Client: The surface my antibody Fv covers spans a helix, strands and loops of ThiS, a gammaproteobacterial thiamine biosynthesis protein.

Target: MQISVNGEEMEVSPGFTIGKLLNLLELTPERLAVEKNGMVISRKLLTKTTLEEGDKLEIVKAIGGG

Starting design: VH: QVQLVQSGAEVKKPGASVKVSCKVSGYSITDLNIHWVRQAPGKGLEWMGGFHPKYKVKIYAQKFQGRVTMTEDTSTDTAYMELSSLRSEDTAVYYCATFPRRDYEYDYDLPWGRGTLVTVSS VL: QSALTQPPSASGSPGQSVTISCTGTSSDIGGYDFVSWYQQHPGKAPKLMIYENSKRISGVPDRFSGSKSGNTASLTVSGLQAEDEADYYCSSFVRFRGSYVFGTGTKVTVL

In silico complex, binder last:
């Protein structure tokens, strides 16, 4: 299935999670903000949130404790 | 040693597609980190995409906006890159390349293919 | 993602040292220790010289050294020889995109 991450197109397996994506990118969730399709995903939900065909992710460095 | 043997030069019209092959010998393709890089005549290197070895994820450069498809055939140890909706600015040499892995020590070369010239005539 | 910035050219006499800069951002060079350097002679494919900022590929002489400080990586070629005349490209992982970016390239001339 196709997703995009900060404008880069990615092809991932069905059932892929944001948690796996962060692990792939070697990013720690404590210092990040993640938006899926314009909606912020809380840090507590990142490992549980599955991706769907066409999902657009924005991952940015969070200011402060986020 | 690892060798990457690419398909021959191609001439295409605008709007067509091209599929470049890259046969791996000396290793299984599943053990390599294969990426695709192009170079327009007289210009620099431009990353097009690659396979990330973890989770078998494919990553494509945003510039191509879904025009690139990369596949691998493990039975023939061959990687493919297909570029669609060709434009004159897609005229370039297209390389397949082995990229280094993180936290790995290399005591041997990580080769590139010799390149495949794709010419898009207007 | 913009290309990493390199000087377009550099030159030195045999036996001198040449240093090539490669400037990016905290998203690429500054964000992870994964800068590579490639040498390309005319009509040839690029050859990986340096990976992970400073590690030399087997067979690369120790007169080639890589380093990084902040958002700038550097390749130093000491004891310059005629065969070092080539184009040199840096590359970096772009951490928040999972992608790679190359530098603009530097033509090294041996005088």
């Amino acid at each position: 299935m196709q997703i995009s991450v900060n404008g880069e197109e990615m092809e991932v397996s069905p059932g892929f999670t944001i948690g796996k994506l962060l692990n792939l990118l070697e990013l720690t969730p404590e210092r990040l903000a993640v938006e899926k399709n314009g909606m912020v995903i809380s840090r507590k939900l990142l490992t549980k949130t599955t991706l769907e065909e066409g999902d657009k992710l924005e991952i940015v460095k969070a200011i402060g404790g986020g | 040693q690892v060798q990457l043997v690419q398909s021959g030069a191609e001439v295409k019209k605008p709007g067509a597609s091209v599929k470049v092959s890259c046969k791996v010998s000396g290793y299984s393709i599943t053990d390599l980190n294969i990426h695709w890089v192009r170079q327009a005549p007289g210009k620099g290197l431009e990353w097009m995409g690659g396979f990330h070895p973890k989770y078998k994820v494919k990553i494509y450069a945003q510039k191509f906006q879904g025009r690139v498809t990369m596949t691998e055939d493990t039975s023939t140890d061959t990687a493919y890159m297909e570029l669609s909706s060709l434009r004159s600015e897609d005229t370039a040499v297209y390389y397949c390349a082995t990229f280094p892995r993180r936290d790995y020590e290399y005591d041997y070369d990580l080769p590139w293919g010799r390149g495949t010239l794709v010419t898009v005539s207007s | 993602q913009s290309a990493l910035t390199q000087p377009p050219s550099a030159s030195g006499s045999p036996g001198q040292s040449v240093t090539i800069s490669c400037t990016g951002t905290s998203s690429d060079i500054g964000g992870y220790d994964f800068v590579s350097w490639y040498q390309q002679h005319p009509g040839k494919a690029p050859k990986l010289m340096i990976y992970e900022n400073s590690k030399r590929i087997s067979g690369v002489p120790d007169r080639f050294s890589g380093s990084k400080s902040g958002n700038t990586a550097s390749l130093t070629v000491s004891g310059l020889q005629a065969e070092d005349e080539a184009d040199y490209y840096c590359s970096s992982f772009v951490r928040f995109r999972g992608s790679y970016v190359f530098g603009t390239g530097t033509k090294v001339t041996v005088l």

Consultant: Structures and binding outcomes here are all computed, not measured. Numbering is sequential along each chain. Binder residues carry HC or LC, for heavy or light chain; unlabelled residues are the target's. Each mutant builds on the working design, the best so far.

Client: How does HC V57P + LC F96R rank against the start?

Consultant: Far below it in predicted binding. HC V57 in CDR-H2 rests on M10, V12, F16 and L24, and LC F96 in CDR-L3 on L27, L32, I59, V60 and K61. The mutant has no reliable pose; proline may distort its loop, and arginine probably suits that greasy patch poorly.

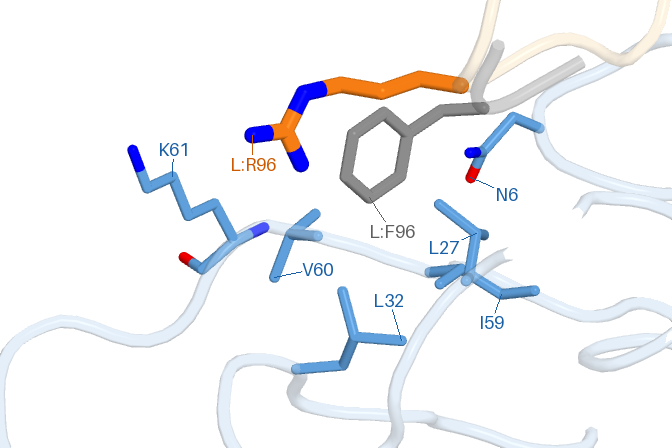
LC F96R laid onto the starting pose near L27, I59 and K61, with the old side chain gray, the new orange and target residues blue. In every panel, a dashed line is a polar contact in that particular model; the description keeps to bonds found in a majority of the models.

Client: What affinity change is expected for HC K58Q + LC R95Y?

Consultant: A decrease. HC K58 originally forms a salt bridge with E11, while LC R95 touches L27 and hydrogen-bonds to the E26 backbone. The mutant's placement is too uncertain to show why.

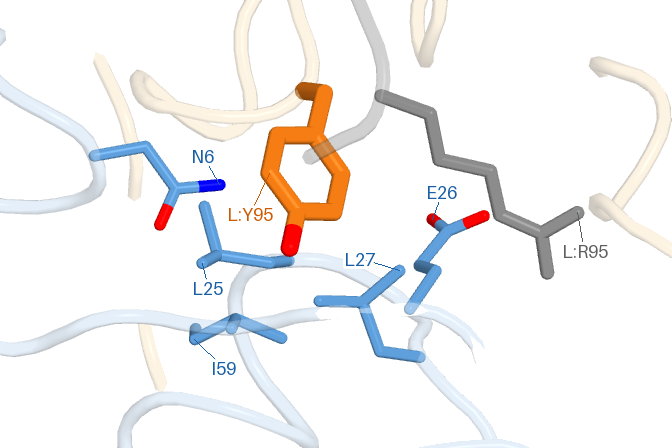
LC R95Y near E26 and L27.

Client: Does HC Y106A + LC F93R enhance affinity?

Consultant: Yes, in the prediction, so it becomes the working design. LC F93 only grazes L25, whereas arginine forms a salt bridge with E26, although LC Y32 lets go of that glutamate. HC position 106 makes no steady contact either way. The charge pairing is a plausible cause, but neither mutation appears alone.

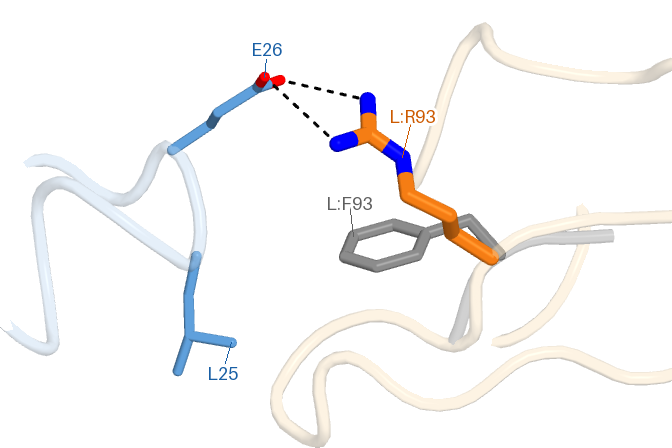
LC F93R beside L25 and E26.

Client: Is HC Y55F + HC R102Q an improvement?

Consultant: No, a predicted step backward. HC Y55 lies against F16, N23 and L24, and HC R102 in CDR-H3 pairs with E26. A hydroxyl and a charge disappear, but without a dependable pose the cause stays open.

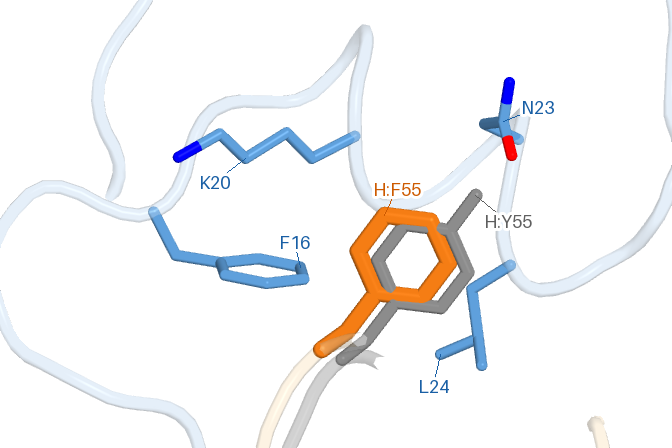
HC Y55F near F16, N23 and L24.

Client: I need at least the working design's binding. Does HC H52Y + HC V57A clear that bar?

Consultant: Yes, it is predicted to far surpass it, and both mutations carry forward. Tyrosine keeps histidine's contact with L24, while alanine gives up most of valine's packing. HC R101 gains a hydrogen bond to the L24 backbone and takes over the E26 salt bridge from HC R102. Perhaps the smaller side chain lets the loops settle differently.

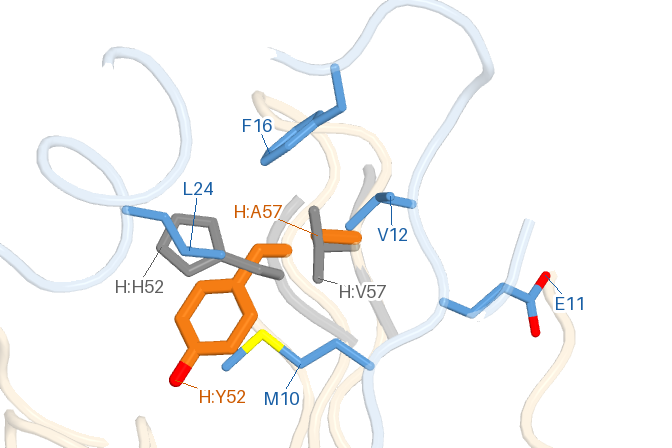
HC H52Y + HC V57A by M10, V12 and L24.

Client: True or false: HC I59L + LC R95S changes binding very little.

Consultant: True, as modelled, so the working design stays. Leucine keeps the M10 contact and adds L24. Serine still touches L27 but loses the E26 backbone bond, suggesting that bond is dispensable or offset here.

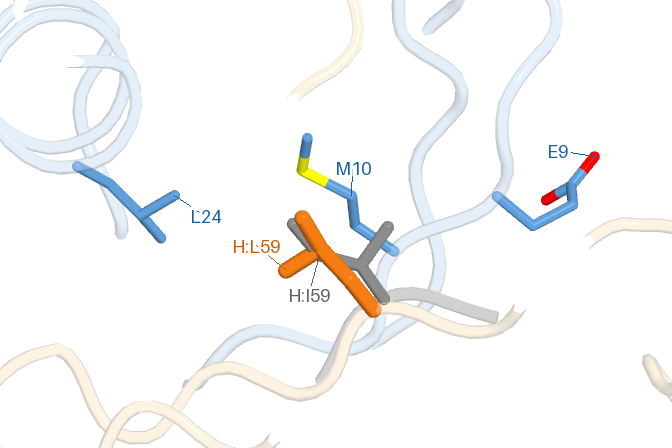
HC I59L beside M10 and L24.

Client: Where does HC R102Y + LC F96L rank?

Consultant: Below the working design, by prediction. Tyrosine preserves the E26 contacts, but leucine keeps only L27 and I59 of phenylalanine's packing partners, probably covering too little of the patch. HC R101 also loses hold of L24 and E26.

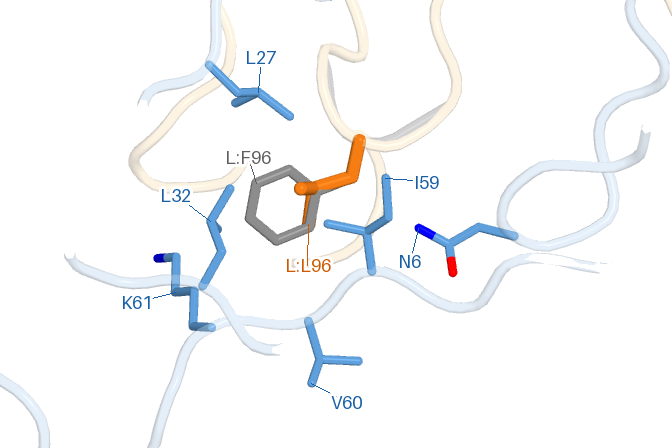
LC F96L near L27, L32, I59 and K61.

Client: What is the expected affinity change for HC R102I + LC Y32F?

Consultant: None to speak of, so neither is kept. Isoleucine retains the E26 contacts, including a backbone hydrogen bond that needs no particular side chain. In CDR-L1, phenylalanine touches K61 as tyrosine does, and adds L32.

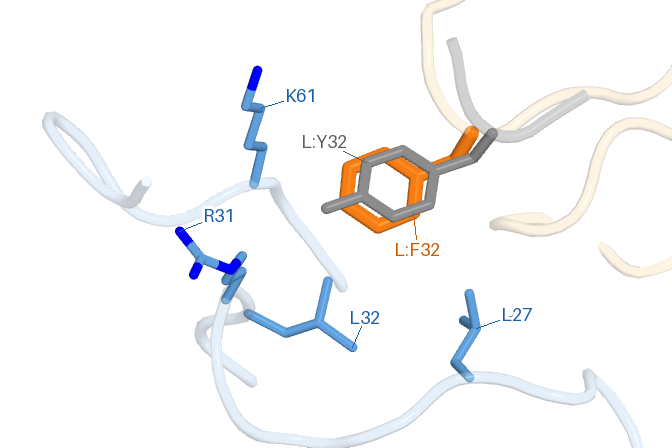
LC Y32F beside L32 and K61.

Client: Does HC Y52L + LC F96Y show enhanced affinity?

Consultant: No, predicted affinity is diminished. Leucine scarcely reaches L24, and the new tyrosine loses L32, K61 and a backbone bond to N6. A lost ring or an awkward hydroxyl could be responsible.

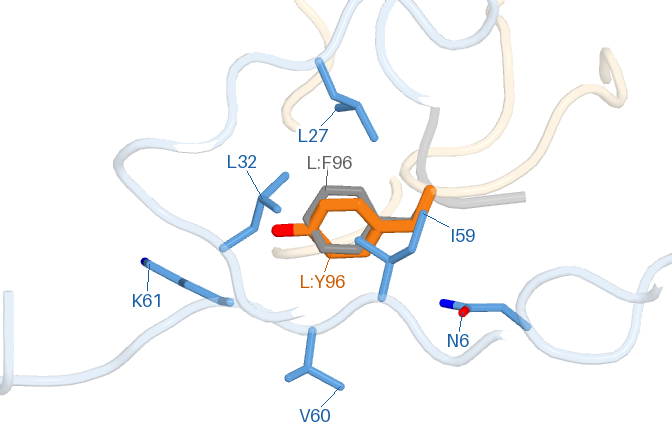
LC F96Y near N6, L27, I59 and V60.

Client: Does HC Y55F + LC R95F improve on the working design?

Consultant: No, modelled binding slips. HC position 55 loses K20 and its hydrogen bond to the N23 backbone, which hints that the hydroxyl is useful. LC position 95 leaves E26 and L27 for K61.

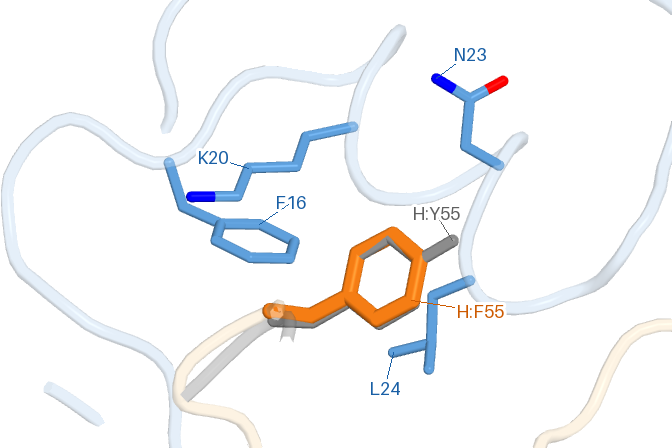
HC Y55F beside K20, N23 and L24.

Client: Does HC I59T + HC R102E at least match it?

Consultant: No, it is predicted to fall short. The M10 and E26 contacts persist, so they don't explain the drop. Threonine is less hydrophobic against methionine, and the new glutamate may repel E26.

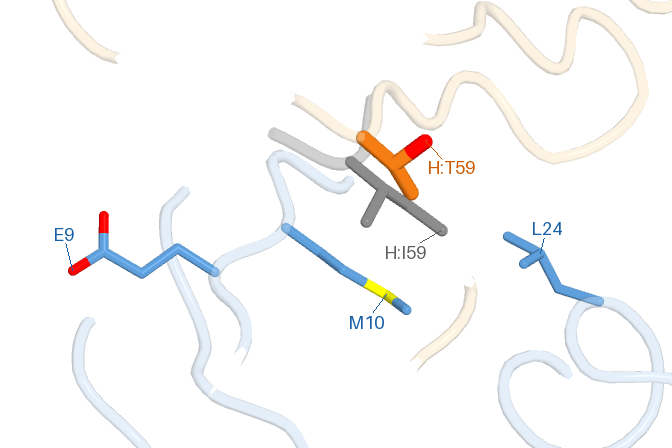
HC I59T near M10.

Client: True or false: HC I59N + LC R95H makes little difference.

Consultant: False; computed binding deteriorates sharply. Asparagine adds a hydrogen bond to E8 but puts a polar group against M10. Histidine abandons E26 and L27 and merely brushes K61. Both plausibly weaken hydrophobic packing.

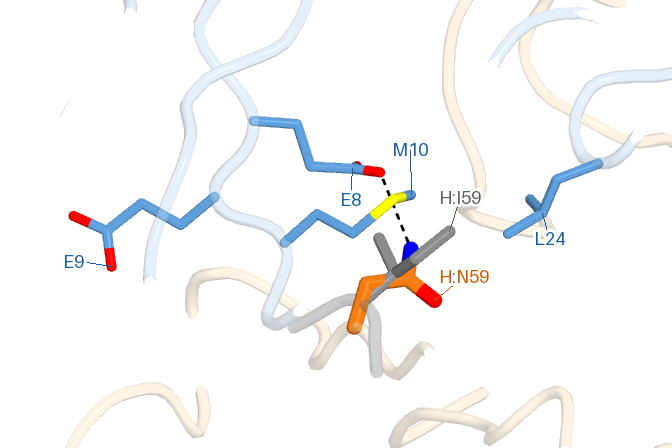
HC I59N beside E8 and M10.

Client: How should LC R93Y + LC F96W be ranked?

Consultant: Far lower in predicted binding. Tyrosine forfeits the E26 salt bridge and only skims L24 and L25. Tryptophan keeps all of phenylalanine's contacts, so I suspect the lost charge, though the larger ring may contribute.

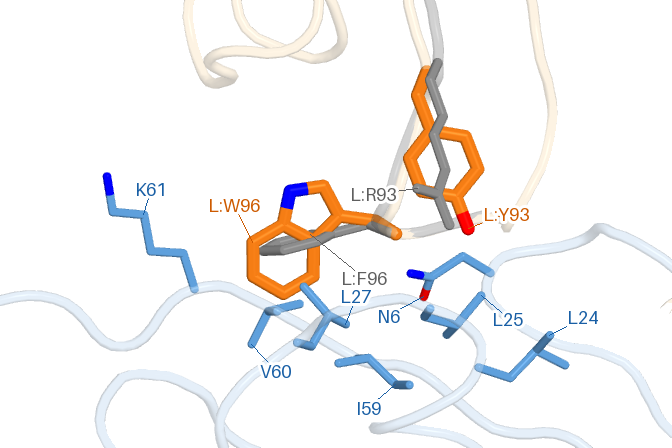
LC R93Y + LC F96W near L24, L25, L27 and I59.

Client: How is affinity expected to change with LC I57P + LC R97K?

Consultant: Hardly at all, and the working design stands. LC position 57 in CDR-L2 has no lasting contact before or after. Lysine still touches N6 and E8 without arginine's salt bridge to E8, so that bridge seems to matter little.

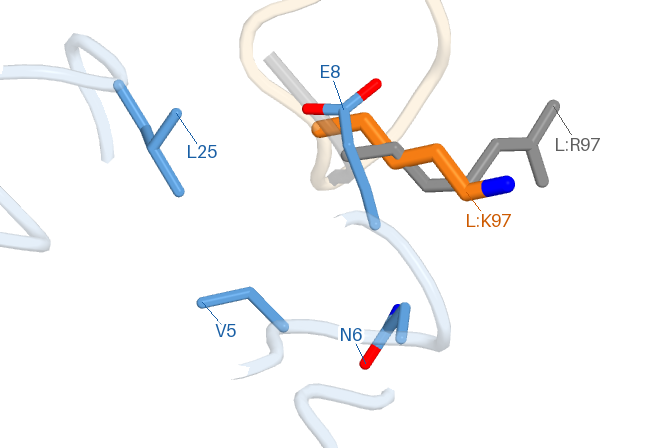
LC R97K beside N6 and E8.

Client: Is affinity enhanced by LC G31D + LC V94L?

Consultant: Yes, by prediction, making this the working design. Glycine has no steady contact, whereas aspartate forms a salt bridge with K61. That may outweigh HC R101 losing its bridge to E26. LC position 94 stays off the target, though an indirect effect is possible.

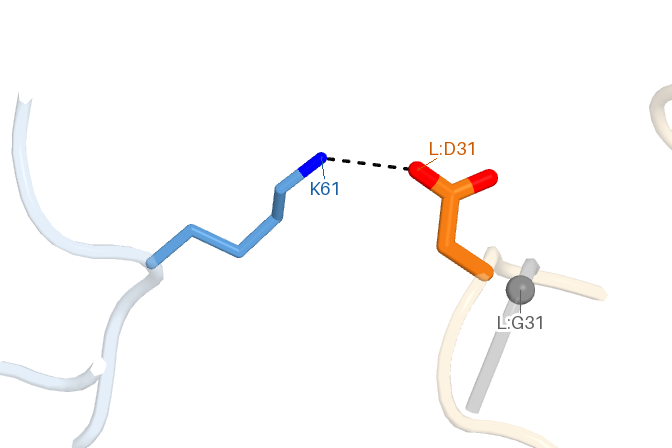
LC G31D beside K61.

Client: Is LC R95N + LC S99K an improvement?

Consultant: No, a large predicted step backward, although lysine adds a salt bridge to serine's contact with E8. Asparagine loses the E26 backbone bond and only grazes L27. Since the tolerated serine mutant lacks that bond too, weaker L27 packing is the likelier culprit.

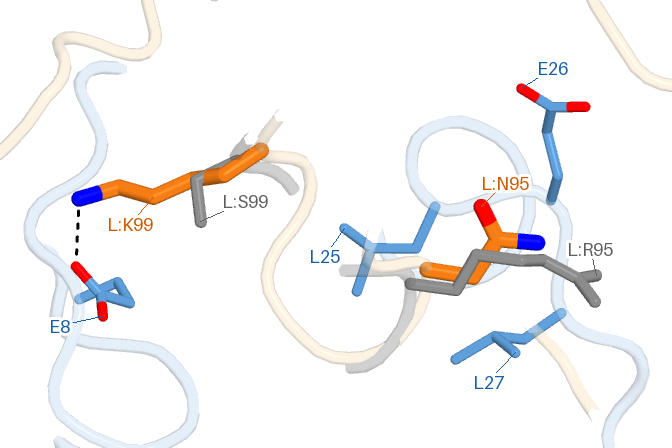
LC R95N + LC S99K near E8, E26 and L27.

Client: Does HC Y55R + LC Y32H hold the working design's level?

Consultant: No, it falls short in the model. Arginine hydrogen-bonds to N23 and keeps L24 but loses F16. Histidine loses L32 and hardly reaches K61. Both sites may prefer a larger, less polar ring.

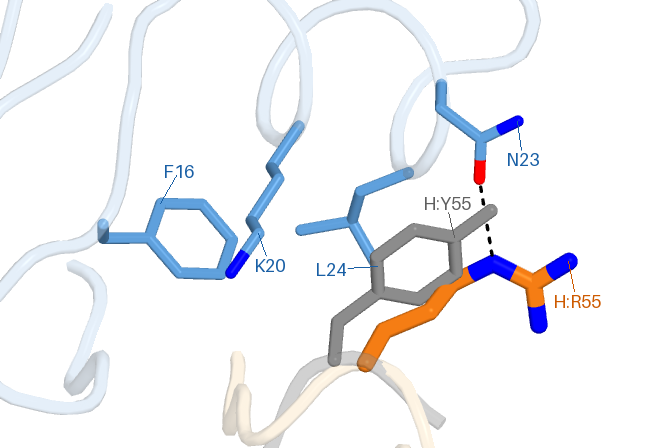
HC Y55R near F16, N23 and L24.

Client: True or false: HC K58H + LC G98F leaves binding much the same.

Consultant: False; predicted binding deteriorates greatly. Histidine keeps the backbone pairing with E11 but loses lysine's packing there. Phenylalanine reaches V5, L25 and I59, where glycine just skims L25, yet LC Y32 and LC S99 lose packing. Replacing glycine may strain the loop.

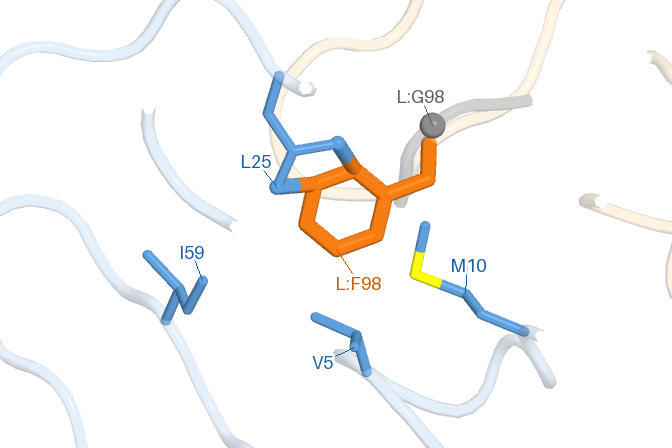
LC G98F by V5, L25 and I59.

Client: Which design is best overall?

Consultant: The one carrying HC H52Y + HC V57A + HC Y106A + LC G31D + LC F93R + LC V94L, with a confidently modelled interface and predicted binding far above the start.

Final design: VH: QVQLVQSGAEVKKPGASVKVSCKVSGYSITDLNIHWVRQAPGKGLEWMGGFYPKYKAKIYAQKFQGRVTMTEDTSTDTAYMELSSLRSEDTAVYYCATFPRRDYEADYDLPWGRGTLVTVSS VL: QSALTQPPSASGSPGQSVTISCTGTSSDIGDYDFVSWYQQHPGKAPKLMIYENSKRISGVPDRFSGSKSGNTASLTVSGLQAEDEADYYCSSRLRFRGSYVFGTGTKVTVL

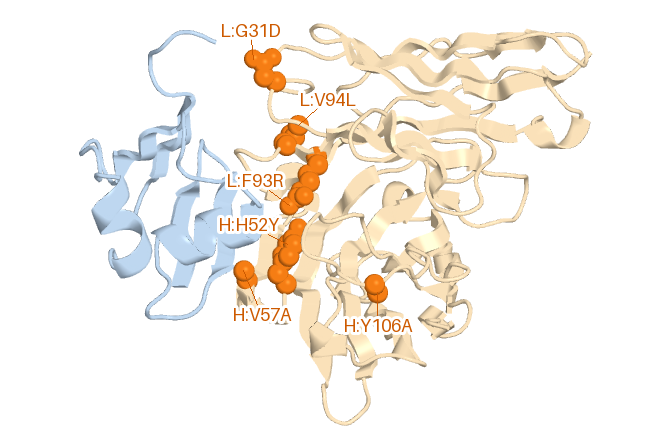
The final complex, with the target pale blue, the binder pale orange and changed side chains as orange spheres.

Client: What does this target want from a binder?

Consultant: With mutations always paired, single preferences remain inferences. The predictions favor aromatic cover: HC Y52 and HC Y55 around L24, and LC F96 across L27, L32, I59, V60 and K61. They favor a hydrophobic HC position 59 against M10, a small HC A57, and HC K58 alongside E11. Complementary charges sit best as LC R93 facing E26 and LC D31 facing K61.

They disfavor polar replacements against M10, swapping out LC F96, losing L27 contact at LC position 95, and bulk at LC G98. New polar bonds to E8 are a poor bet, since neither mutant gaining one is predicted to bind better.